Edits to a minibinder against the spore protease YyaC

The target was the spore protease YyaC from Clostridia, possibly a single domain of it.

Target sequence: MCNKIHRQLKEAGPANWPLKIRGHYEEPHLANKLGRTLAEYLLSEDPAGLRPLVIVAIGTDRSTGDSLGPLVGTKLQQMNMETNVFGTLEQPVHAVNLEETLESICSQYSNPLVIAVDACLGRTESVGYITLARGTLQPGAGVNKSLPGVGNVHFTGIVNIGGYMEYFVLQNTRLHLVWKMSDIIASAVYQGFLLFRYQLKKKEESLPSCLQ

Starting binder sequence: QFNIFEMKKKLSPADYNFLLSFFYDEFGLEASSYDSFTEDEEDDFEELLEEGDFSDDDLDTLDFFEYMYEEFLKKQ

Backbone model:
Amino acid sequence: MCNKIHRQLKEAGPANWPLKIRGHYEEPHLANKLGRTLAEYLLSEDPAGLRPLVIVAIGTDRSTGDSLGPLVGTKLQQMNMETNVFGTLEQPVHAVNLEETLESICSQYSNPLVIAVDACLGRTESVGYITLARGTLQPGAGVNKSLPGVGNVHFTGIVNIGGYMEYFVLQNTRLHLVWKMSDIIASAVYQGFLLFRYQLKKKEESLPSCLQ
Amino acid sequence: QFNIFEMKKKLSPADYNFLLSFFYDEFGLEASSYDSFTEDEEDDFEELLEEGDFSDDDLDTLDFFEYMYEEFLKKQ
Repeated sequence: MCNKIHRQLKEAGPANWPLKIRGHYEEPHLANKLGRTLAEYLLSEDPAGLRPLVIVAIGTDRSTGDSLGPLVGTKLQQMNMETNVFGTLEQPVHAVNLEETLESICSQYSNPLVIAVDACLGRTESVGYITLARGTLQPGAGVNKSLPGVGNVHFTGIVNIGGYMEYFVLQNTRLHLVWKMSDIIASAVYQGFLLFRYQLKKKEESLPSCLQ
Repeated sequence: QFNIFEMKKKLSPADYNFLLSFFYDEFGLEASSYDSFTEDEEDDFEELLEEGDFSDDDLDTLDFFEYMYEEFLKKQ
């Protein structure tokens, strides 16, 4: 049990899985840790397994710092996940087309369960950290502050220092860092997806046959 | 139930490395790299599977590992 959720559910009152977790991309076993937590979040959101799962990976390939999402999306496609991925290097989802993309998703899928991925800028000590959180992701500042929130759960990665000249900072972000972070996030999403499906199957198998 | 050398023959290198990396993460094996595994590391993994003293939680983890292997076989 992690330090922030050391209380048992019956002792904690309301259900109290952590609202978020984070780790540095060089932390050993981070993909596994994030994947297990993602599966718990997905089971909490869709315990019956009835919602179509969709990935929305936000960013562009115009700068290394903003390519985190598209790299994750591309890697997930290459893993042949049995789910729909929006946002790849070839077909990125970014500030200009995000709203249209979300409208398209809502028209294609009834009550989709959405995992969002985006890069952000932060403090020096936070660079290289990946956060998985419940709830909607507010996309990075970009050029439009009116963008809708995205997802039921989300990953964010801090790829460089925020503050001044953010377009320049994103353009000058080390690709190695973003690449390694995208490996961790893609692996975590795939592990979490597989574990989520496995847990649903185990629940189905444990039901008495006369109740099915 | 599963044999590492059979896994290596039947799976793509990417799927094989994914499964072995998962096992390393869950059971705390030391690896020189998560991108590829040496023969010694593969032998250590096989030895643990054959001779390991697994708790109930470990057995649940191994059941999930087998589930993933079966899913990967379907997409080959």

All structures and outcomes below are computed predictions, and none was measured in an experiment.

1. Asp25Glu with Glu71Lys was predicted to be unfavorable for binding. In the binder's second helix, Asp25 had hydrogen bonded to target His29 and rested against both it and Asn32; the longer glutamate only touched His29. In the fourth helix, Glu71 had formed a salt bridge with target Arg197, despite lying near the like-charged target Glu82. Lysine made no steady contact. Replacing an acid beside an arginine with another positive charge was a plausible cause, but the edits were not separated. The starting design remained the running best.

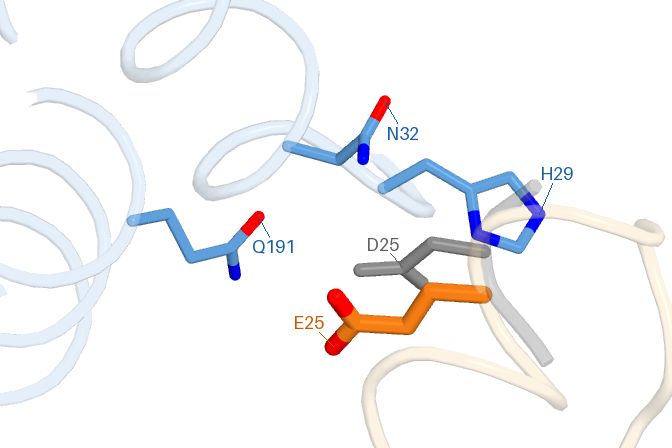
Asp25Glu is shown near target His29, Asn32 and Gln191, with the old side chain gray, the new one orange and the target's residues blue. These views use one predicted model apiece and draw its polar contacts as dashes; the text follows the consensus of the predictions, so the two can differ.

2. Under Glu26Lys, the predicted affinity moved downward. Glu26, in the binder's second helix, had made a hydrogen bond to target Asn32 and a salt bridge with target Arg36. Lysine kept neither and found no other lasting partner. Since this edit came alone, it suggested that the target's Asn32 and Arg36 were better served by a carboxylate, which can accept hydrogen bonds and balance the arginine's charge. The edit was dropped.

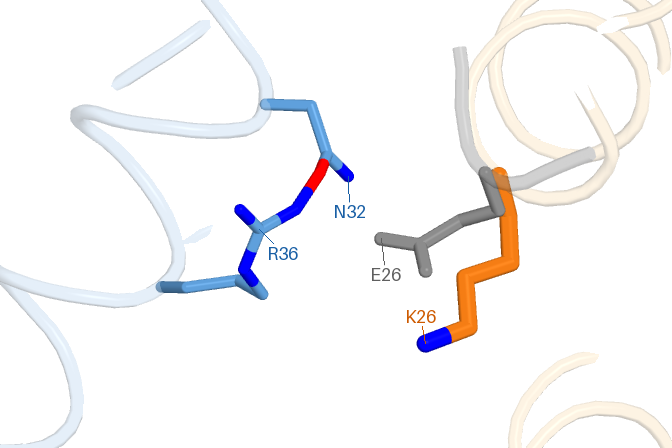
Glu26Lys is shown with target Asn32 and Arg36.

3. Modelled binding after Asp63Glu and Tyr67Arg was sharply reduced. Both positions lay in the binder's fourth helix, where Asp63 had hydrogen bonded to target Tyr198 and Tyr67 had lain against target Arg197, Tyr198 and Lys201. The variant could not be placed reliably on the target, so its contacts were unknown. Arginine may have been a poor substitute for an aromatic ring among these basic side chains, although the longer acid at 63 could also have contributed. Neither edit was kept.

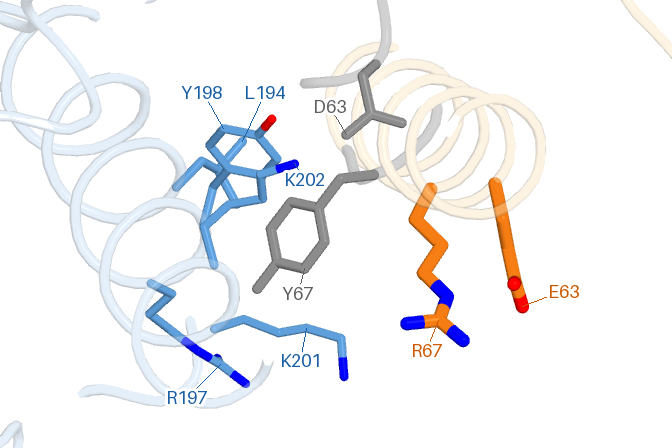
Tyr67Arg and Asp63Glu are shown with target Leu194, Arg197, Tyr198, Lys201 and Lys202.

4. The model suggested that Phe64Gln left affinity higher than before. Phe64, in the binder's fourth helix, had touched target Leu194, Leu195 and Tyr198. Glutamine retained Leu195 and Tyr198 but gave up Leu194. The binder also shifted, bringing its Phe22 and Met68 against target Leu195. The slimmer, more flexible side chain may have let its neighbors settle onto the hydrophobic surface, gaining more than was lost with the ring. This variant became the running best.

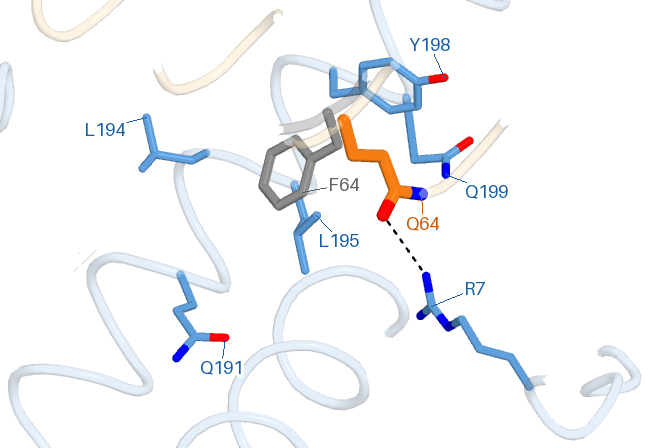
Phe64Gln is shown among target Gln191, Leu194, Leu195, Tyr198 and Gln199.

5. When Phe22Arg and Asp53Glu were applied, binding was predicted to weaken greatly. Phe22, in the binder's second helix, had covered target Leu195. Arginine still reached that leucine and added hydrogen bonds to target Asn32 and Gln191, but the binder moved and its Phe18 lost contact with target Leu194. Binder loop position 53 had no steady contact with either acid. The likelier cause was therefore the charged group at 22, whose new hydrogen bonds apparently did not make up for disturbed hydrophobic packing. Both edits were discarded.

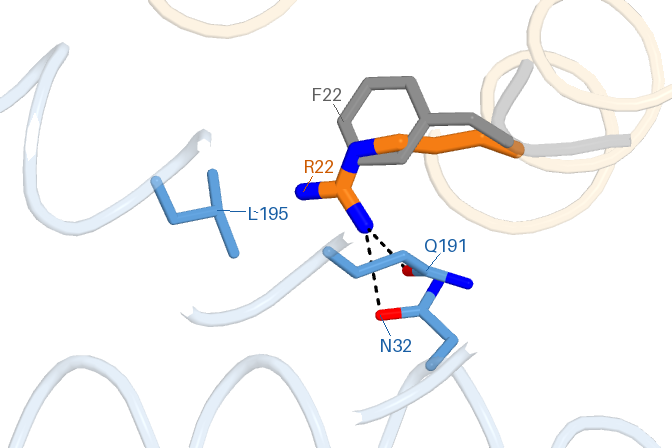
Phe22Arg is shown with target Asn32, Gln191 and Leu195.

6. Compared with the running best, the binder carrying Leu29Met and Asp60Glu showed a gain in predicted affinity. Binder loop residue 29 only grazed target His29, whether leucine or methionine. In the fourth helix, Asp60 had hydrogen bonded to target Tyr198. Glutamate kept that bond, lay against the tyrosine and formed a salt bridge with target Lys202. Its extra methylene offered a reasonable explanation, giving the acid more reach, although neither edit was tried alone. Both were carried forward.

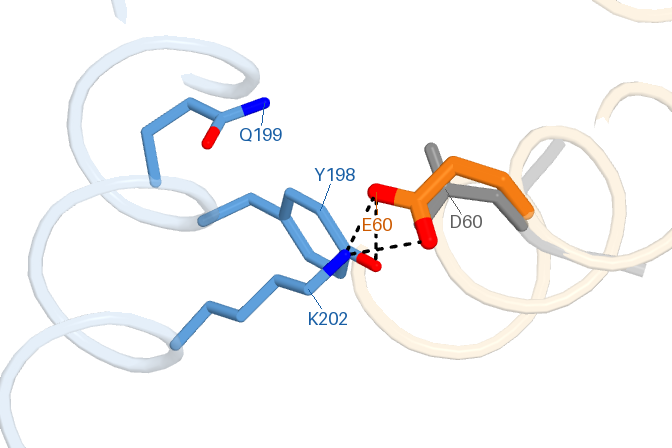
Asp60Glu is shown with target Tyr198, Gln199 and Lys202.

7. Lys75Glu was strongly unfavorable for predicted binding. Near the end of the binder's fourth helix, Lys75 had donated hydrogen bonds to target Tyr190 and to the backbone of target Met79. With glutamate, no dependable placement of the binder emerged. A carboxylate cannot donate to a backbone carbonyl, and it may also have been repelled by nearby target Glu82, though no new contacts were available to confirm this. Lys75 was retained.

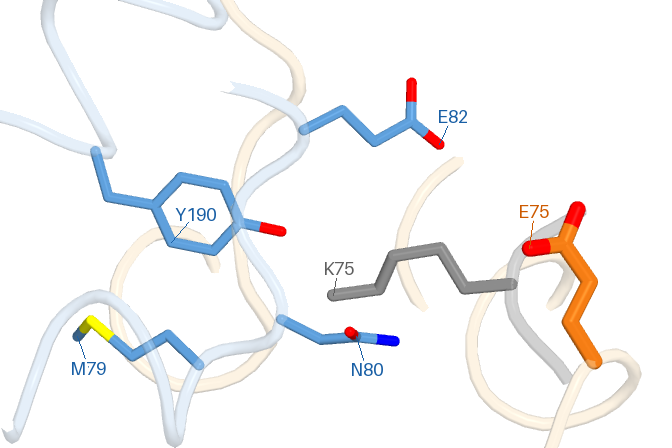
Lys75Glu is shown with target Met79, Asn80, Glu82 and Tyr190, the variant laid onto the earlier design's pose.

8. Under Gln64Met and Phe72Met, both in the binder's fourth helix, the computed affinity fell. In the running best, Gln64 had by now acquired a hydrogen bond to target Arg36. Methionine preserved the contacts with target Leu195 and Tyr198 but lost this bond, and binder Glu26 no longer nestled against Arg36. At 72, phenylalanine had touched target Tyr190 and Leu194, whereas methionine reached only Tyr190. The glutamine's amide may have helped organize the contacts around Arg36, but this variant alone could not apportion the loss. It was set aside.

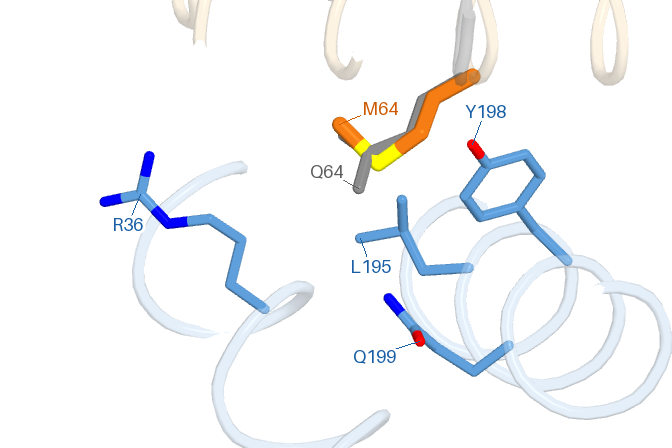
Gln64Met is shown with target Arg36, Leu195, Tyr198 and Gln199.

9. After Phe22Ser and Gln64Tyr, predicted binding was greatly reduced. Binder Phe22 had rested on target Gln191 and Leu195, while binder Gln64 had linked target Arg36 with the Leu195 and Tyr198 surface. The model found no trustworthy arrangement for the new complex. Serine removed most of a hydrophobic side chain, and tyrosine restored a bulky ring where glutamine had outperformed phenylalanine. Either change could have spoiled the fit around Leu195, and neither was kept.

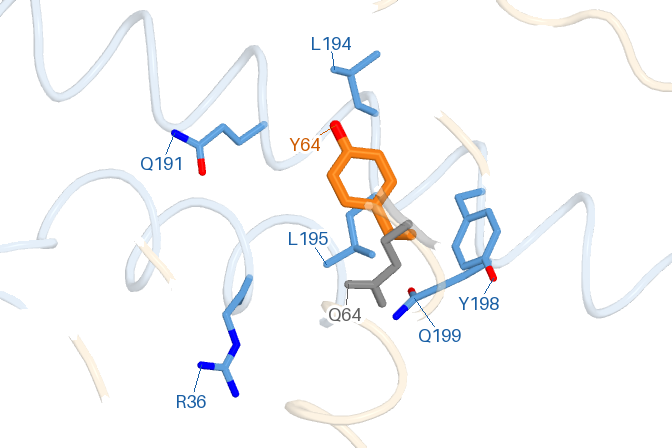
Gln64Tyr is shown with target Arg36, Gln191, Leu194, Leu195, Tyr198 and Gln199.

10. The model suggested that Asp25Glu with Gly28Val left affinity far lower than before. Binder Glu25 stayed against target His29 and Asn32, exchanging the aspartate's hydrogen bond to His29 for one to the backbone of Asn32. Binder loop residue 28 only brushed His29 before and after. These modest contact changes did not explain so large a loss. A branched valine might have strained a loop that needed glycine's flexibility, or the longer residue at 25 might have fitted poorly. The running best stood.

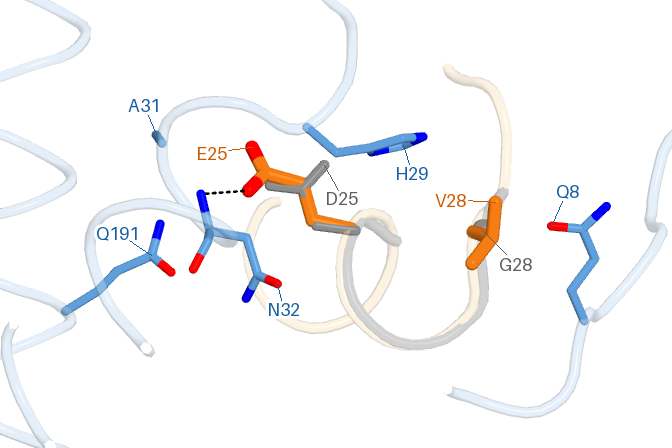
Asp25Glu and Gly28Val are shown near target His29, Ala31, Asn32 and Gln191, with the old binder laid onto the new pose.

11. With Asp25Arg and Tyr34Asn applied, binding was expected to weaken substantially. Binder Arg25 still touched target His29 and Asn32, without the hydrogen bond to His29. In the binder's loop, Asn34 bonded to the backbone of His29, a residue that tyrosine had scarcely reached. Binder Phe18 gained contact with target Ser187 and binder Glu71 with target Leu194, but binder Glu26 lost its hydrogen bond to Asn32. A long, positive side chain at 25 may have unsettled that neighboring interaction, though the edit at 34 could not be excluded. Neither went forward.

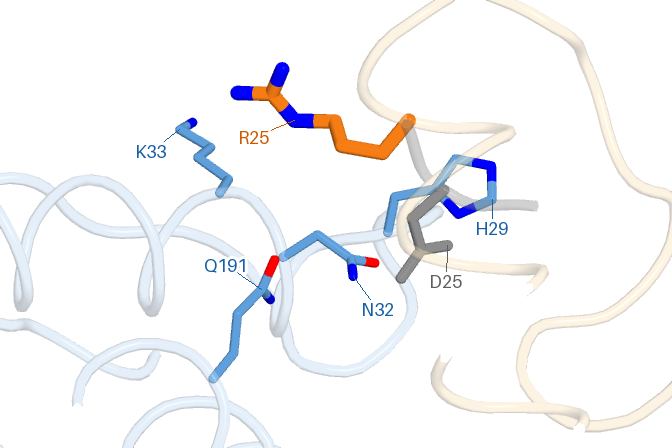
Asp25Arg is shown with target His29, Asn32, Lys33 and Gln191.

12. Relative to the running best, the binder carrying Ser55Asp showed essentially no change in predicted affinity. Neither side chain at this binder loop position made lasting contact with the target, so the added negative charge presumably had little to act on. Ser55 was kept.

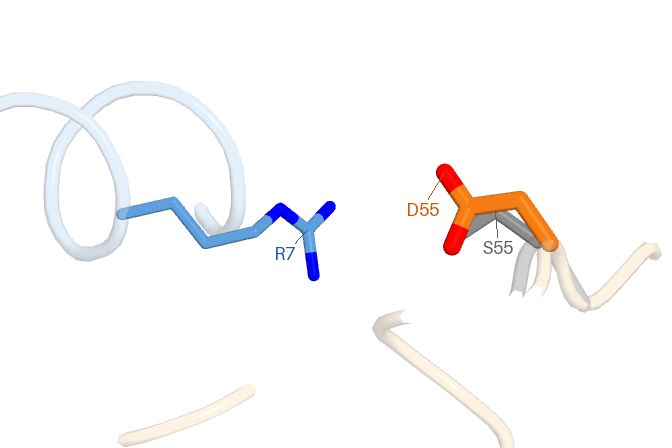
Ser55Asp is shown with target Arg7, the old binder laid onto the new pose.

13. Asp25Ala with Phe72Met was predicted to be favorable for binding. Binder Ala25 remained against target His29 and Asn32, though it could not hydrogen bond through its side chain. The binder's adjoining loop now engaged His29, through a backbone hydrogen bond from Met29 and contact from Tyr34, and binder Phe18 reached target Ser187. Binder Met72 again held target Tyr190 without Leu194, and binder Lys75 lost its hydrogen bond to Tyr190.

The small alanine may have made room for the loop, consistent with the poorer results of variants carrying glutamate or arginine at 25. Phe72Met had now appeared in both a loss and a gain, which pointed toward Gln64Met as the trouble in variant 8 without proving it. Both edits entered the running best, with the credit undivided.

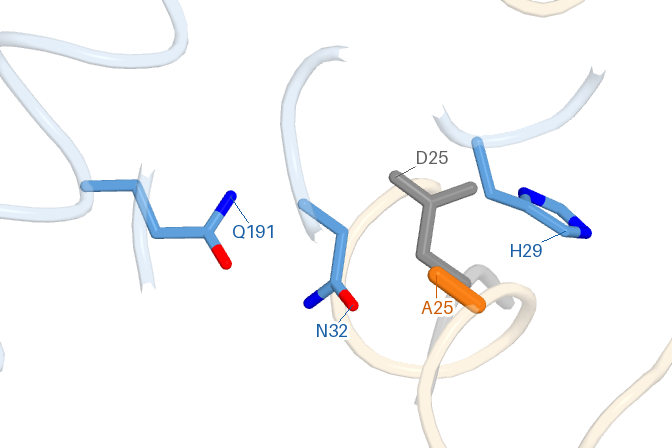
Asp25Ala is shown with target His29, Asn32 and Gln191.

14. Under Phe2Ile, the computed affinity hardly moved. This position, in the loop at the binder's N-terminus, had no steady target contact with either residue. Exchanging one hydrophobic side chain for another away from the interface probably made little difference, and the edit was not adopted.

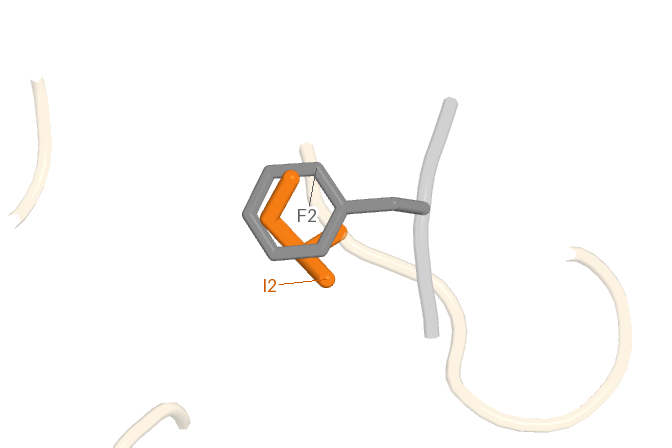
Phe2Ile is shown, with no target residue close enough to be drawn.

15. Predicted binding after Tyr34Glu was about the same. Binder Tyr34 had leaned on target His29, and glutamate gave up that contact without making another. The ring's contribution therefore seemed small, even though it had appeared as part of the gain in variant 13. Tyr34 stayed in the running best.

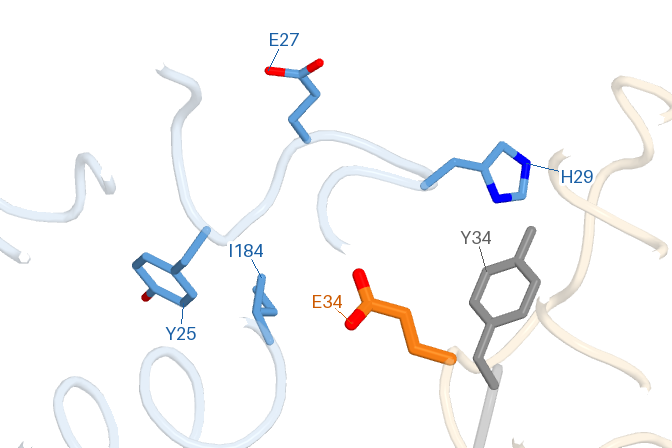
Tyr34Glu is shown with target Tyr25, Glu27, His29 and Ile184.

16. The model suggested that Phe18Leu with Tyr67Phe left affinity roughly where it was. In the binder's second helix, Leu18 kept the contacts with target Ser187, Tyr190 and Gln191 but fell short of Leu194. Binder Phe67 lay against target Arg197, Tyr198 and Lys201 just as tyrosine had, suggesting that the hydroxyl was dispensable. Elsewhere, binder Asp15 and Lys75 gained hydrogen bonds to Tyr190, while binder Phe22 left Gln191 and binder Asp35 approached the like-charged target Asp183. These changes may have offset one another. The running best was unchanged.

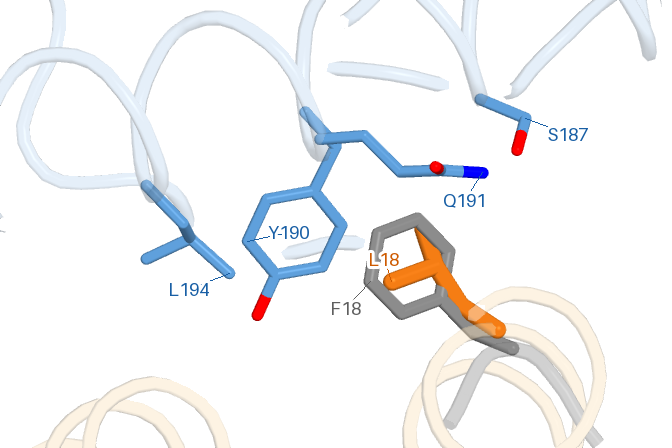
Phe18Leu is shown with target Ser187, Tyr190, Gln191 and Leu194.

17. When Tyr67Lys and Met68Leu were applied, binding was predicted to weaken severely. Binder Tyr67 had engaged target Arg197, Tyr198 and Lys201, and binder Met68 had covered target Leu194 and Leu195. The variant sat differently on the target, and neither new residue held a steady contact. As in variant 3, a positive side chain had replaced the ring beside basic target residues, making repulsion a plausible cause. The branched leucine might also have fitted less well than methionine. Both edits were dropped.

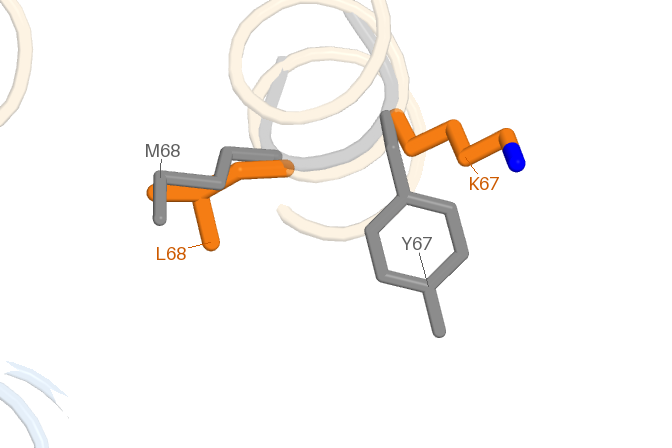
Tyr67Lys and Met68Leu are shown with the old binder laid onto the new pose and no target residue close enough to be drawn.

The best design overall was variant 13, which carried Asp25Ala, Leu29Met, Asp60Glu, Phe64Gln and Phe72Met. It was predicted to bind far better than the starting design, and its interface was modelled with confidence.

Final binder sequence: QFNIFEMKKKLSPADYNFLLSFFYAEFGMEASSYDSFTEDEEDDFEELLEEGDFSDDDLETLDQFEYMYEEMLKKQ

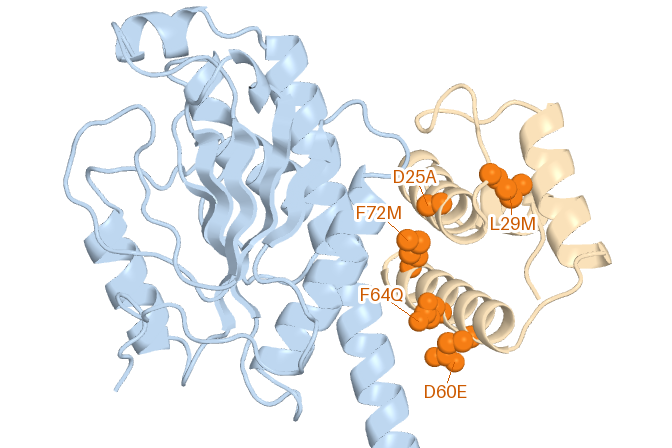
The whole final complex is shown with the target pale blue, the binder pale orange and the side chains that differ from the start as orange spheres.

For this target, the predictions favored a hydrophobic center supplied by the binder's second and fourth helices. Binder Phe18, Phe22, Met68 and Met72 covered the target surface formed by Tyr190, Gln191, Leu194 and Leu195. Leucine appeared tolerable at 18, whereas variants with arginine or serine at 22 fared much worse. Binder position 64 did best as glutamine, which touched target Leu195 and Tyr198 while hydrogen bonding to Arg36. Position 67 appeared to need an aromatic ring, either tyrosine or phenylalanine, against target Arg197, Tyr198 and Lys201.

Around that center, the predictions favored acids facing the target's basic residues: binder Glu26 at Arg36, Glu71 at Arg197, and Glu60 and Asp63 near Tyr198 and Lys202. At target His29 and Asn32, they favored a small residue at binder position 25, with Gly28 retained and the loop backbone able to reach His29. Single edits at binder positions 2, 34 and 55 made little difference.

The clearest changes to avoid were the charge reversals tested alone, Glu26Lys and Lys75Glu, the latter even though Lys75 made no steady contact in the final model. Evidence from paired edits also argued against positive side chains at binder positions 22, 25, 67 and 71, even where they added hydrogen bonds.